Tuning a nanobody against a Cro/C1-type DNA-binding protein

The target is a Cro/C1-type HTH DNA-binding domain-containing protein from Eubacteriales.

Target sequence: MSRTSEYKKEHDTKNIFYVKKYGKMHVCLAEIIERKHMTRNALARATDTRFEVVKKWYDDSITSIDLDVLARFCYVLDCKPEDLIKYQIEES

Starting nanobody, numbered sequentially rather than by an antibody scheme: QVQLQESGGGLVQAGGSLRLSCAASGNISSIRSRGWYRQAPGKEREFVAAIYAVGITNYADSVKGRFTISRDNAKNTVYLQMNSLKPEDTAVYYCASGLNRYWGQGTQVTVSS

Co-folded model of the target and the binder:
Amino acid sequence: MSRTSEYKKEHDTKNIFYVKKYGKMHVCLAEIIERKHMTRNALARATDTRFEVVKKWYDDSITSIDLDVLARFCYVLDCKPEDLIKYQIEES
Amino acid sequence: QVQLQESGGGLVQAGGSLRLSCAASGNISSIRSRGWYRQAPGKEREFVAAIYAVGITNYADSVKGRFTISRDNAKNTVYLQMNSLKPEDTAVYYCASGLNRYWGQGTQVTVSS
Repeated sequence: MSRTSEYKKEHDTKNIFYVKKYGKMHVCLAEIIERKHMTRNALARATDTRFEVVKKWYDDSITSIDLDVLARFCYVLDCKPEDLIKYQIEES
Repeated sequence: QVQLQESGGGLVQAGGSLRLSCAASGNISSIRSRGWYRQAPGKEREFVAAIYAVGITNYADSVKGRFTISRDNAKNTVYLQMNSLKPEDTAVYYCASGLNRYWGQGTQVTVSS
């Protein structure tokens, strides 16, 4: 079995993430702090988190999550991780 | 499960003061914030004040400078001190916590002119 054939077989049969829409993670900070009547500045101060980081969470534009920041948000906002980040599979 | 119980409502003349209490029981370690909301007849429920973890507070503009929210962690109780009351403060006042998942039954505040 050639190296190209073996490599391609793995990609063709197991690498569905190249060709399928498997969903996206969505960050729901905006909805939560609006419901809690908290500002982005107040959250940044309460969590000792830079405003730019809070803004990225608010805008749903982050691509990675610092788990300590997530924990601070959950603590201050009285919420669980699943309230702040949601997996959506397959839009209709 | 968390239970919230408001108390301290009543009838008061304009310019007067009342202190509302919101006592929490049950799984209180799962809540770190408390808020006060109010609803007048025929109106939507509106935000009044909140106290968050680490002691940060926020107030609706209509009550800033007149109302003060505070917390006694030993008693698991949050207070709303309402001063300089106006007839437009007349409402049922509700305590809420847990992303507003838990609500008390409300306490009536009536401010007469």

Every structure and outcome here comes from computer prediction, not from laboratory measurement.

Step 1. What does R32K/Y52H do to the starting binder? In CDR1, R32 forms a salt bridge with target D78 and hydrogen bonds to the backbone of target C74 and Y75. In CDR2, Y52 lies against target K36 and M38 and bonds to the backbone of target K36 and H37.

Prediction: The variant is far less likely to bind, by the model, and has no reliable pose. Lysine keeps the charge but lacks arginine's spread of hydrogen-bond donors, and histidine is shorter than tyrosine, so either swap could be responsible.

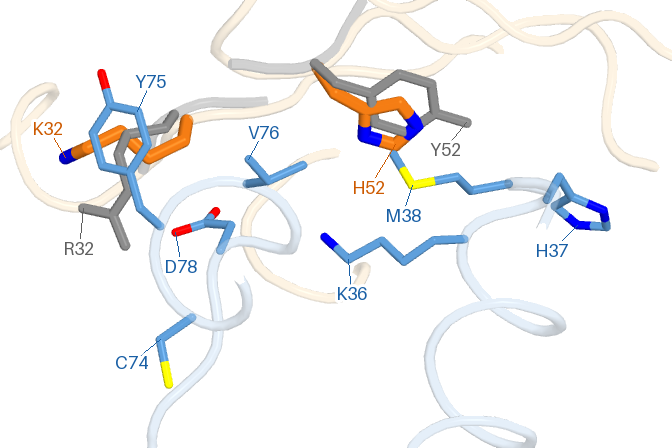
R32K/Y52H near target K36, M38, Y75 and D78, with old side chains gray, new ones orange and target residues blue. Dashes in these pictures mark polar contacts in a single prediction; some don't hold up in repeat predictions, and the text doesn't count them.

Step 2. How does R32L/G98Y fare? Binder R32 pairs with target D78, while G98 in CDR3 only grazes target K36 and D78.

Prediction: Predicted binding is reduced, and the model cannot place the binder confidently. Leucine can form neither the salt bridge nor the side-chain hydrogen bonds, and tyrosine may not fit where glycine sat.

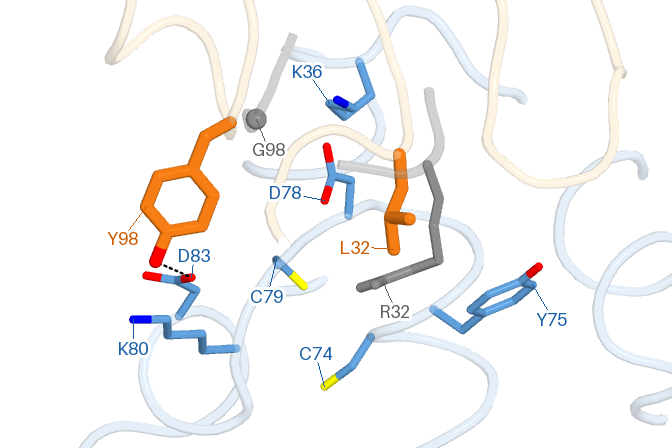
R32L/G98Y near target K36, C74, Y75 and D78.

Step 3. What follows from Y52H/L99Y? Binder Y52 meets the target's K36 to M38 stretch, and L99 in CDR3 rests on target K36, C79 and D83.

Prediction: This pair underperforms badly in silico, with no trustworthy pose. Y52H is shared with step 1, which casts suspicion on it, but the larger ring at 99 could also interfere.

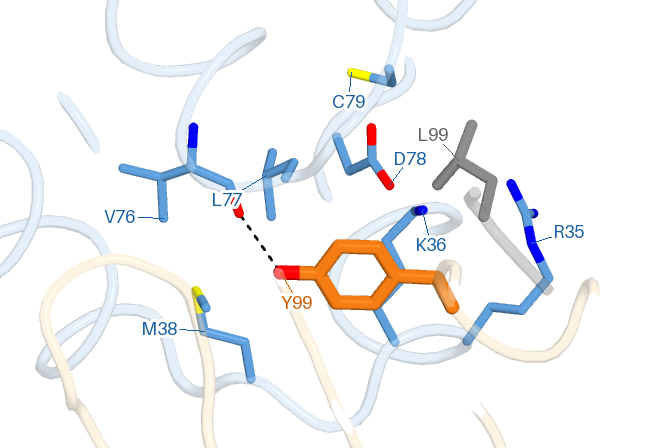
L99Y near target K36, D78 and C79.

Step 4. What about N58H/G98K? Binder N58 in CDR2 hydrogen bonds to the backbone of target H37, and G98 sits at the edge of target K36 and D78.

Prediction: The design is predicted to bind much worse, and its placement is uncertain. A lysine at 98 might be crowded or repelled by target K36, and histidine may not reproduce the bond made by asparagine.

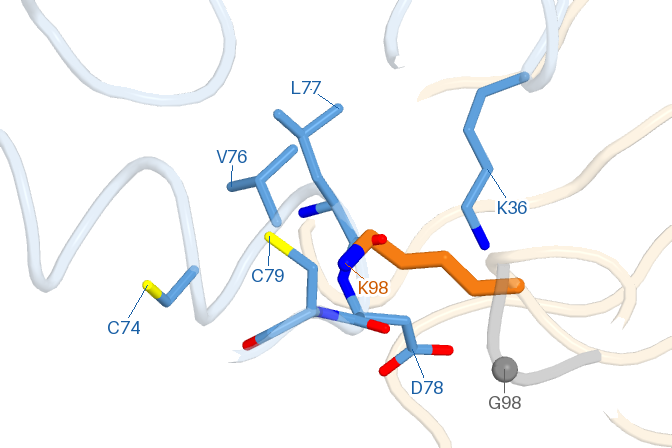
G98K overlaid on the earlier design's pose, near target K36, D78 and C79.

Step 5. How does S30T/S33A/N100V compare? In CDR1, S30 brushes target D78, while S33 hydrogen bonds to target K36 and D78. In CDR3, N100 hardly reaches target R35 and K36.

Prediction: Predicted binding is improved, and this becomes the running best. Binder A33 gives up the hydroxyl's bonds but keeps its backbone bond to target D78 and lies against it. V100 touches target R35, and T30 remains peripheral. Binder Y37 gains a hydrogen bond to target H37, although A53 and L99 lose some contact. Closer packing may outweigh the lost bonds, but no single swap can take the credit.

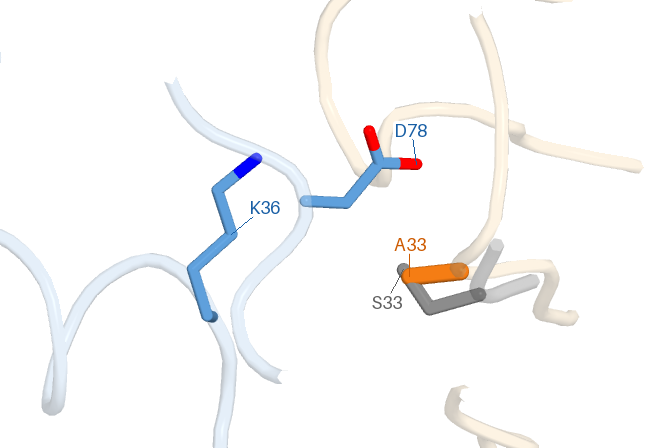
S33A beside target K36 and D78.

Step 6. What happens when I56L/N58T is added? Both sit in CDR2, where I56 touches target A46 and N58 bonds to the backbone of target H37.

Prediction: The variant outperforms the running best in silico and replaces it. L56 moves onto target M38. T58 bonds to the backbone of target K36 and fits against target H37 and M38. Binder F47, Y52 and L99 pick up target K36, V76 and I32 respectively, while binder Y37 loses target H37 and Y52 loses its bond to the target K36 backbone. The benefit plausibly comes from gathering nonpolar surface around the methionine while keeping a backbone bond.

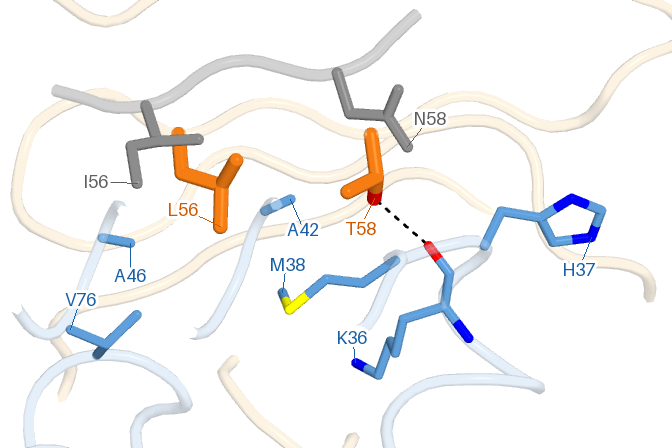
I56L/N58T near target K36, H37, M38 and A46.

Step 7. What is the effect of T30S/I31E/Y52A? Binder T30 and I31 have only glancing contact with target D78. Y52 now covers target K36, M38 and V76.

Prediction: Binding becomes much less likely, by the model, and no dependable pose emerges. Alanine removes the ring from a largely nonpolar patch, and E31 may bring negative charge too near target D78.

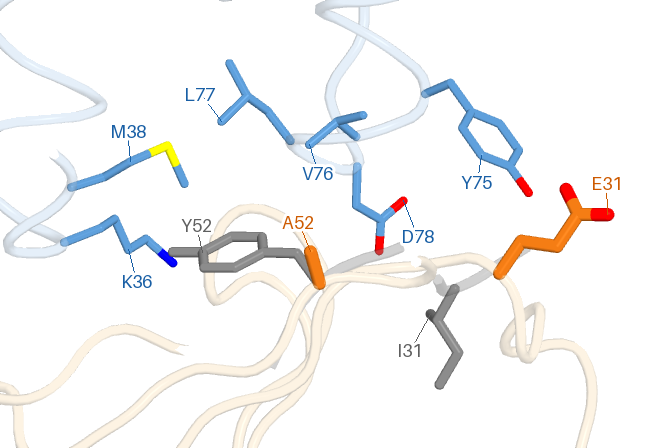
Y52A/I31E overlaid on the earlier design's pose, near target K36, M38, V76 and D78.

Step 8. How does the binder respond to R32T/Y52W? Its R32 engages target C74, Y75 and D78, and its Y52 lies on target K36, M38 and V76.

Prediction: Predicted binding is sharply reduced. T32 still bonds to the backbone of target Y75, and its own backbone still bonds to target D78, but the salt bridge and the bond to target C74 are gone. W52 keeps target K36 and M38 and trades V76 for L77. The missing arginine is a likely cause, though the bulkier ring may contribute.

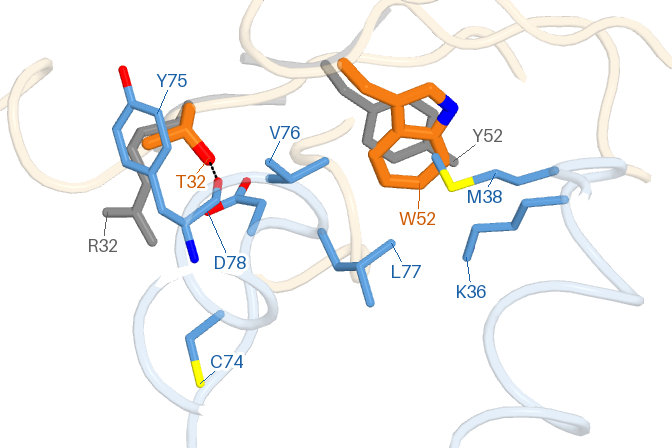
R32T/Y52W near target M38, C74, Y75, L77 and D78.

Step 9. Where does L56I/L99M lead? Binder L56 contacts target M38, and L99 nestles against target I32, C79 and D83.

Prediction: The pair is predicted to bind far worse. I56 returns to target A46 and leaves M38. M99 touches target D78 and C79 but not I32 or D83. All these side chains are hydrophobic and similar in size, so shape probably matters at one or both sites.

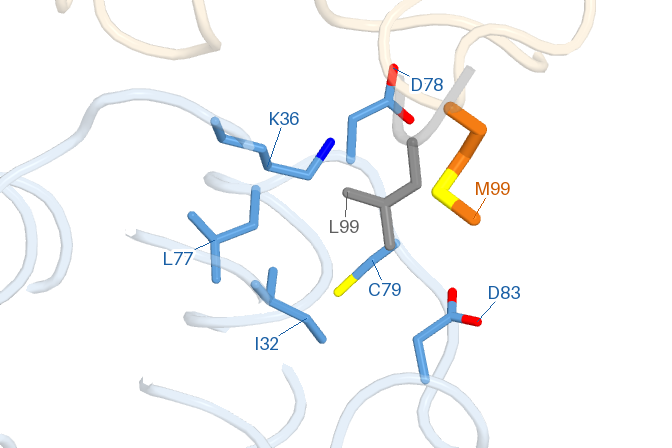
L99M near target I32, D78, C79 and D83.

Step 10. What comes of Y52N/V54Y/L99H? Binder Y52 rests on target K36, M38 and V76, its CDR2 neighbor V54 on target A46, and L99 on target I32, C79 and D83.

Prediction: In silico, this variant underperforms by a wide margin and finds no convincing pose. Two packing residues become more polar and a small one becomes bulky, any of which could spoil the fit.

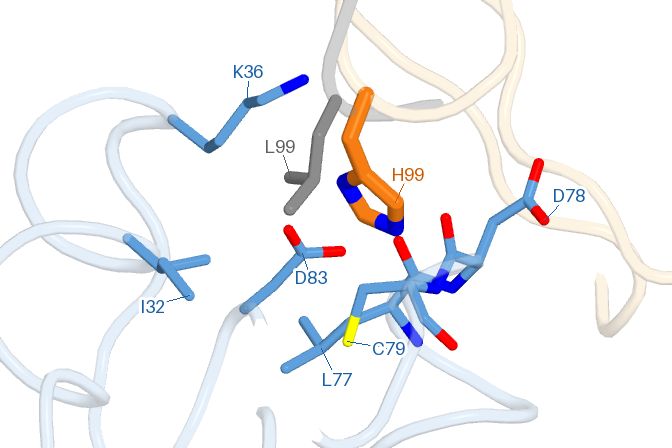
L99H overlaid on the earlier design's pose, near target I32, C79 and D83.

Step 11. What does T58Y/Y59R change? Binder T58 bonds to the backbone of target K36 and touches H37 and M38. Next to it, Y59 just reaches target H37.

Prediction: The model makes binding far less likely and leaves the pose unresolved. Tyrosine may be too large for the threonine's place, and arginine adds positive charge near an already basic stretch of the target.

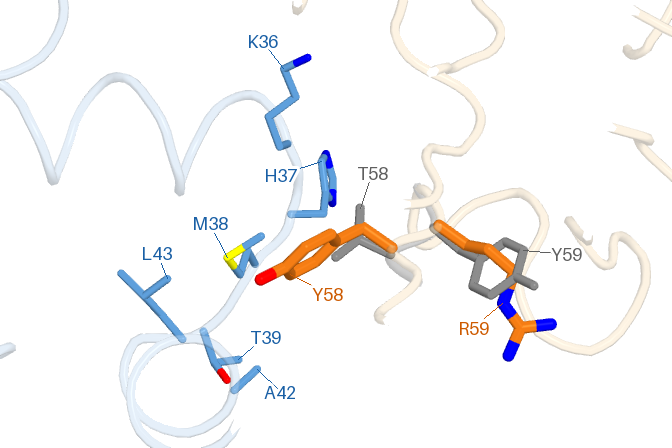
T58Y/Y59R overlaid on the earlier design's pose, near target K36, H37 and M38.

Step 12. What if T30S/A33S/T58N restores three starting residues? Binder T30 skims target D78, A33 lies against it, and T58 meets target K36, H37 and M38.

Prediction: Predicted binding is greatly reduced. S33 regains its hydrogen bonds to target K36 and D78, and N58 and Y52 again bond to the target backbone. However, position 58 no longer packs against target H37 and M38, binder F47 loses target K36, and Y52 loses target V76. The restored hydrogen bonds apparently do not make up for the lost packing.

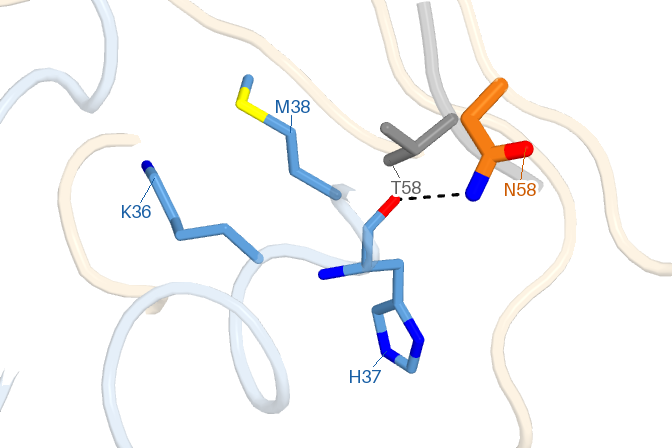
T58N beside target K36, H37 and M38.

Step 13. How does I31P/V54I/L56F perform? Binder I31 is marginal to target D78, V54 touches target A46, and L56 touches target M38.

Prediction: The design is predicted to bind much worse, without a settled pose. Proline could distort CDR1 just before R32, and the larger side chains could crowd CDR2.

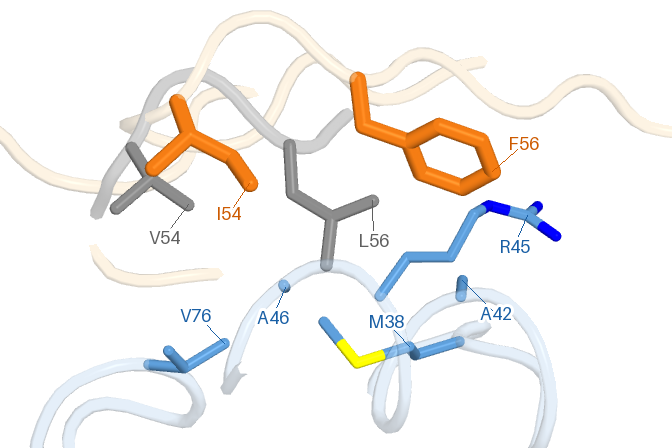
L56F/V54I near target M38, A42, A46 and V76.

Step 14. What results from I31G/A53Y? Binder I31 makes little contact with target D78, while A53 in CDR2 sits against target Y75.

Prediction: It falls far behind the running best in silico, and the binder's position is unclear. There may be no room for a ring at 53, and glycine may loosen the loop that presents R32.

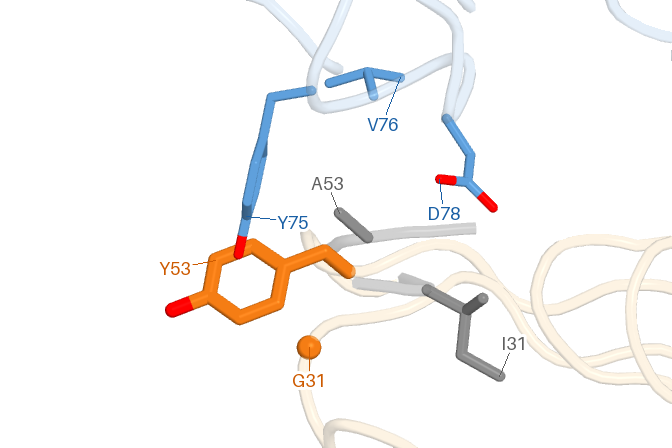
A53Y/I31G near target Y75, V76 and D78.

Step 15. What happens with Y52D/G98E? Binder Y52 spans target K36, M38 and V76, and the backbone of G98 now bonds to target K36.

Prediction: Binding is much less likely, by the model, which offers no firm pose. Although target K36 is positive, D52 would face nonpolar residues too, and E98 would lie near the negative target D78.

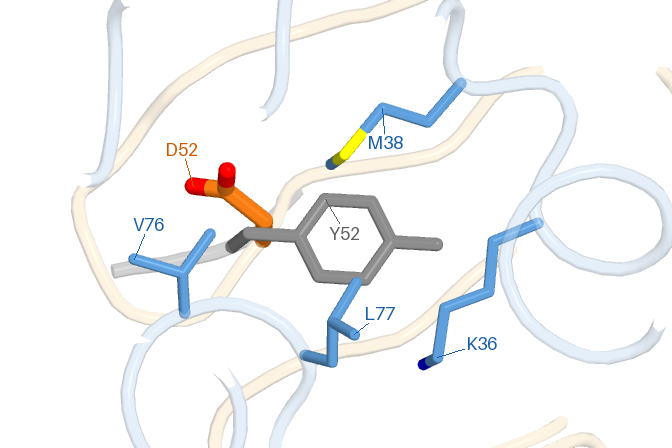
Y52D near target K36, M38, V76 and L77.

Step 16. How does Y52F/A53K/L99G fare? Binder Y52 contacts target K36, M38 and V76, A53 contacts target Y75, and L99 contacts target I32, C79 and D83.

Prediction: Predicted binding drops steeply, and the pose is unreliable. Phenylalanine is a mild change, but it arrives with a long, charged side chain at 53 and the removal of the leucine at 99. This says little about the tyrosine's hydroxyl itself.

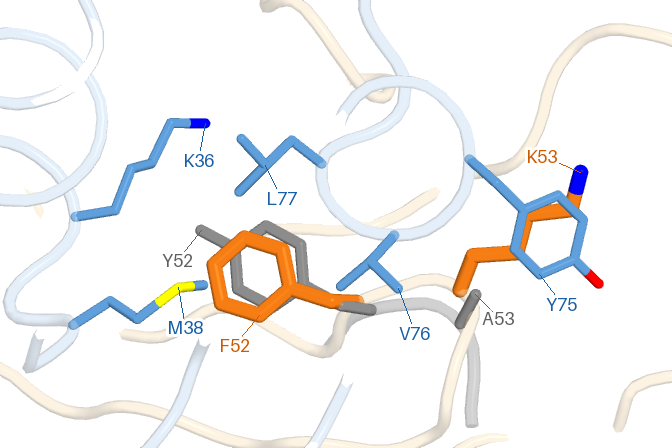
Y52F/A53K overlaid on the earlier design's pose, near target K36, M38, Y75 and V76.

Step 17. What does Y52M/T58N/R101E do? Binder Y52 and T58 both touch target M38, and R101 in CDR3 lies close to the like-charged target K80.

Prediction: The variant is predicted to bind far worse and has no well-defined pose. Reversing the charge at 101 looks sensible, but any benefit may be hidden by losing the ring at 52 and the threonine's packing at 58.

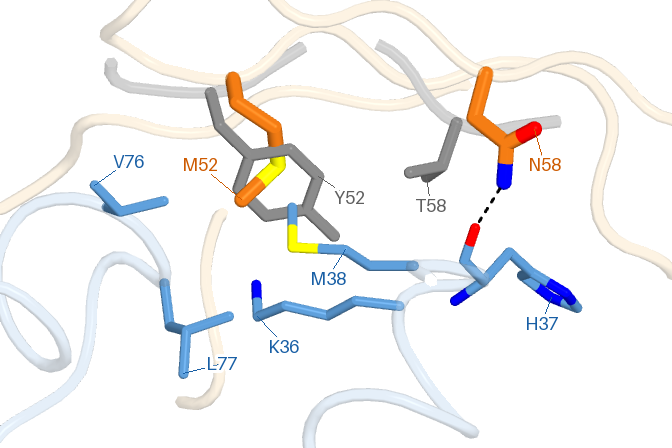
Y52M/T58N near target K36, H37, M38 and V76.

Step 18. What is the effect of A33E/V100E? Binder A33 lies against target D78 and bonds to it through the backbone. V100 has no consistent target contact in the running best.

Prediction: Predicted binding is improved, and both swaps are kept. E33 forms a salt bridge with target K36 and retains the backbone bond, while E100 forms a salt bridge with target R35. Binder Y52 loses target K36 and V76, V54 shifts from target A46 to V76, and L56 gains target A42. Charge pairing with the basic helix end probably outweighs having E33 near the like-charged target D78, though the two swaps are not tested separately.

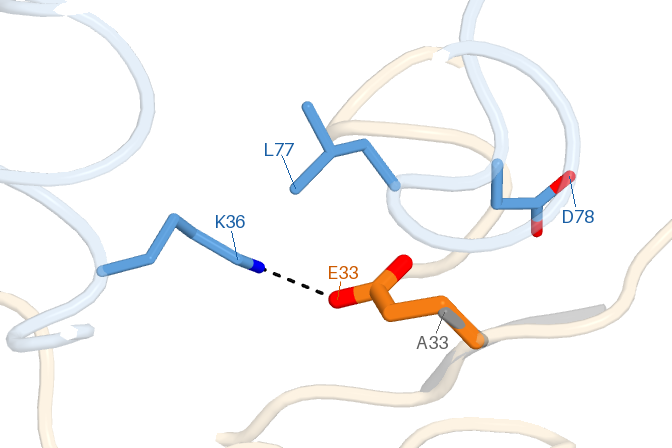
A33E near target K36, L77 and D78.

The overall best design carries S30T/S33E/I56L/N58T/N100E. It is predicted to bind far better than the start, with a confidently modelled interface.

Final sequence: QVQLQESGGGLVQAGGSLRLSCAASGNISTIRERGWYRQAPGKEREFVAAIYAVGLTTYADSVKGRFTISRDNAKNTVYLQMNSLKPEDTAVYYCASGLERYWGQGTQVTVSS

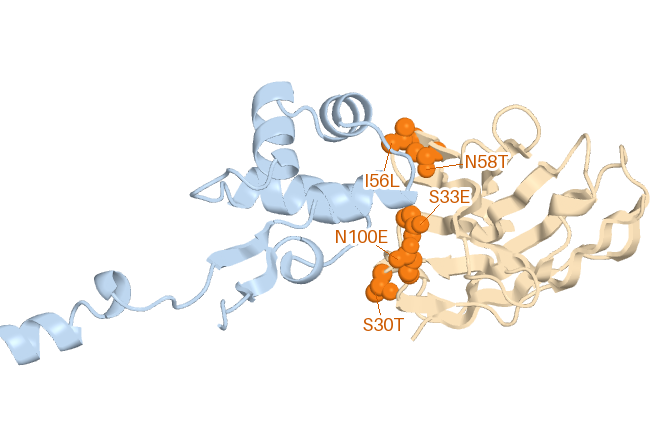
The whole final complex, with the target pale blue, the binder pale orange and side chains that differ from the start as orange spheres.

The predictions favor a binder that pairs with this target's charges and fits closely over its nonpolar patches. Arginine at binder position 32 serves target D78 and the backbone of C74 and Y75, while glutamates at 33 and 100 complement target K36 and R35. Around target M38, the favored set is tyrosine at 52, leucine at 56 and a compact threonine at 58, with framework F47 against target K36 and H37. In CDR3, glycine at 98 lets the backbone approach target D78, and leucine at 99 fits target I32, C79 and D83.

The predictions argue against replacing binder R32, Y52 or L99, putting large side chains at 53, 58 or 98, and trading packing for extra hydrogen bonds. Because every step combines swaps, these preferences are inferences from groups of changes rather than proven effects of single residues.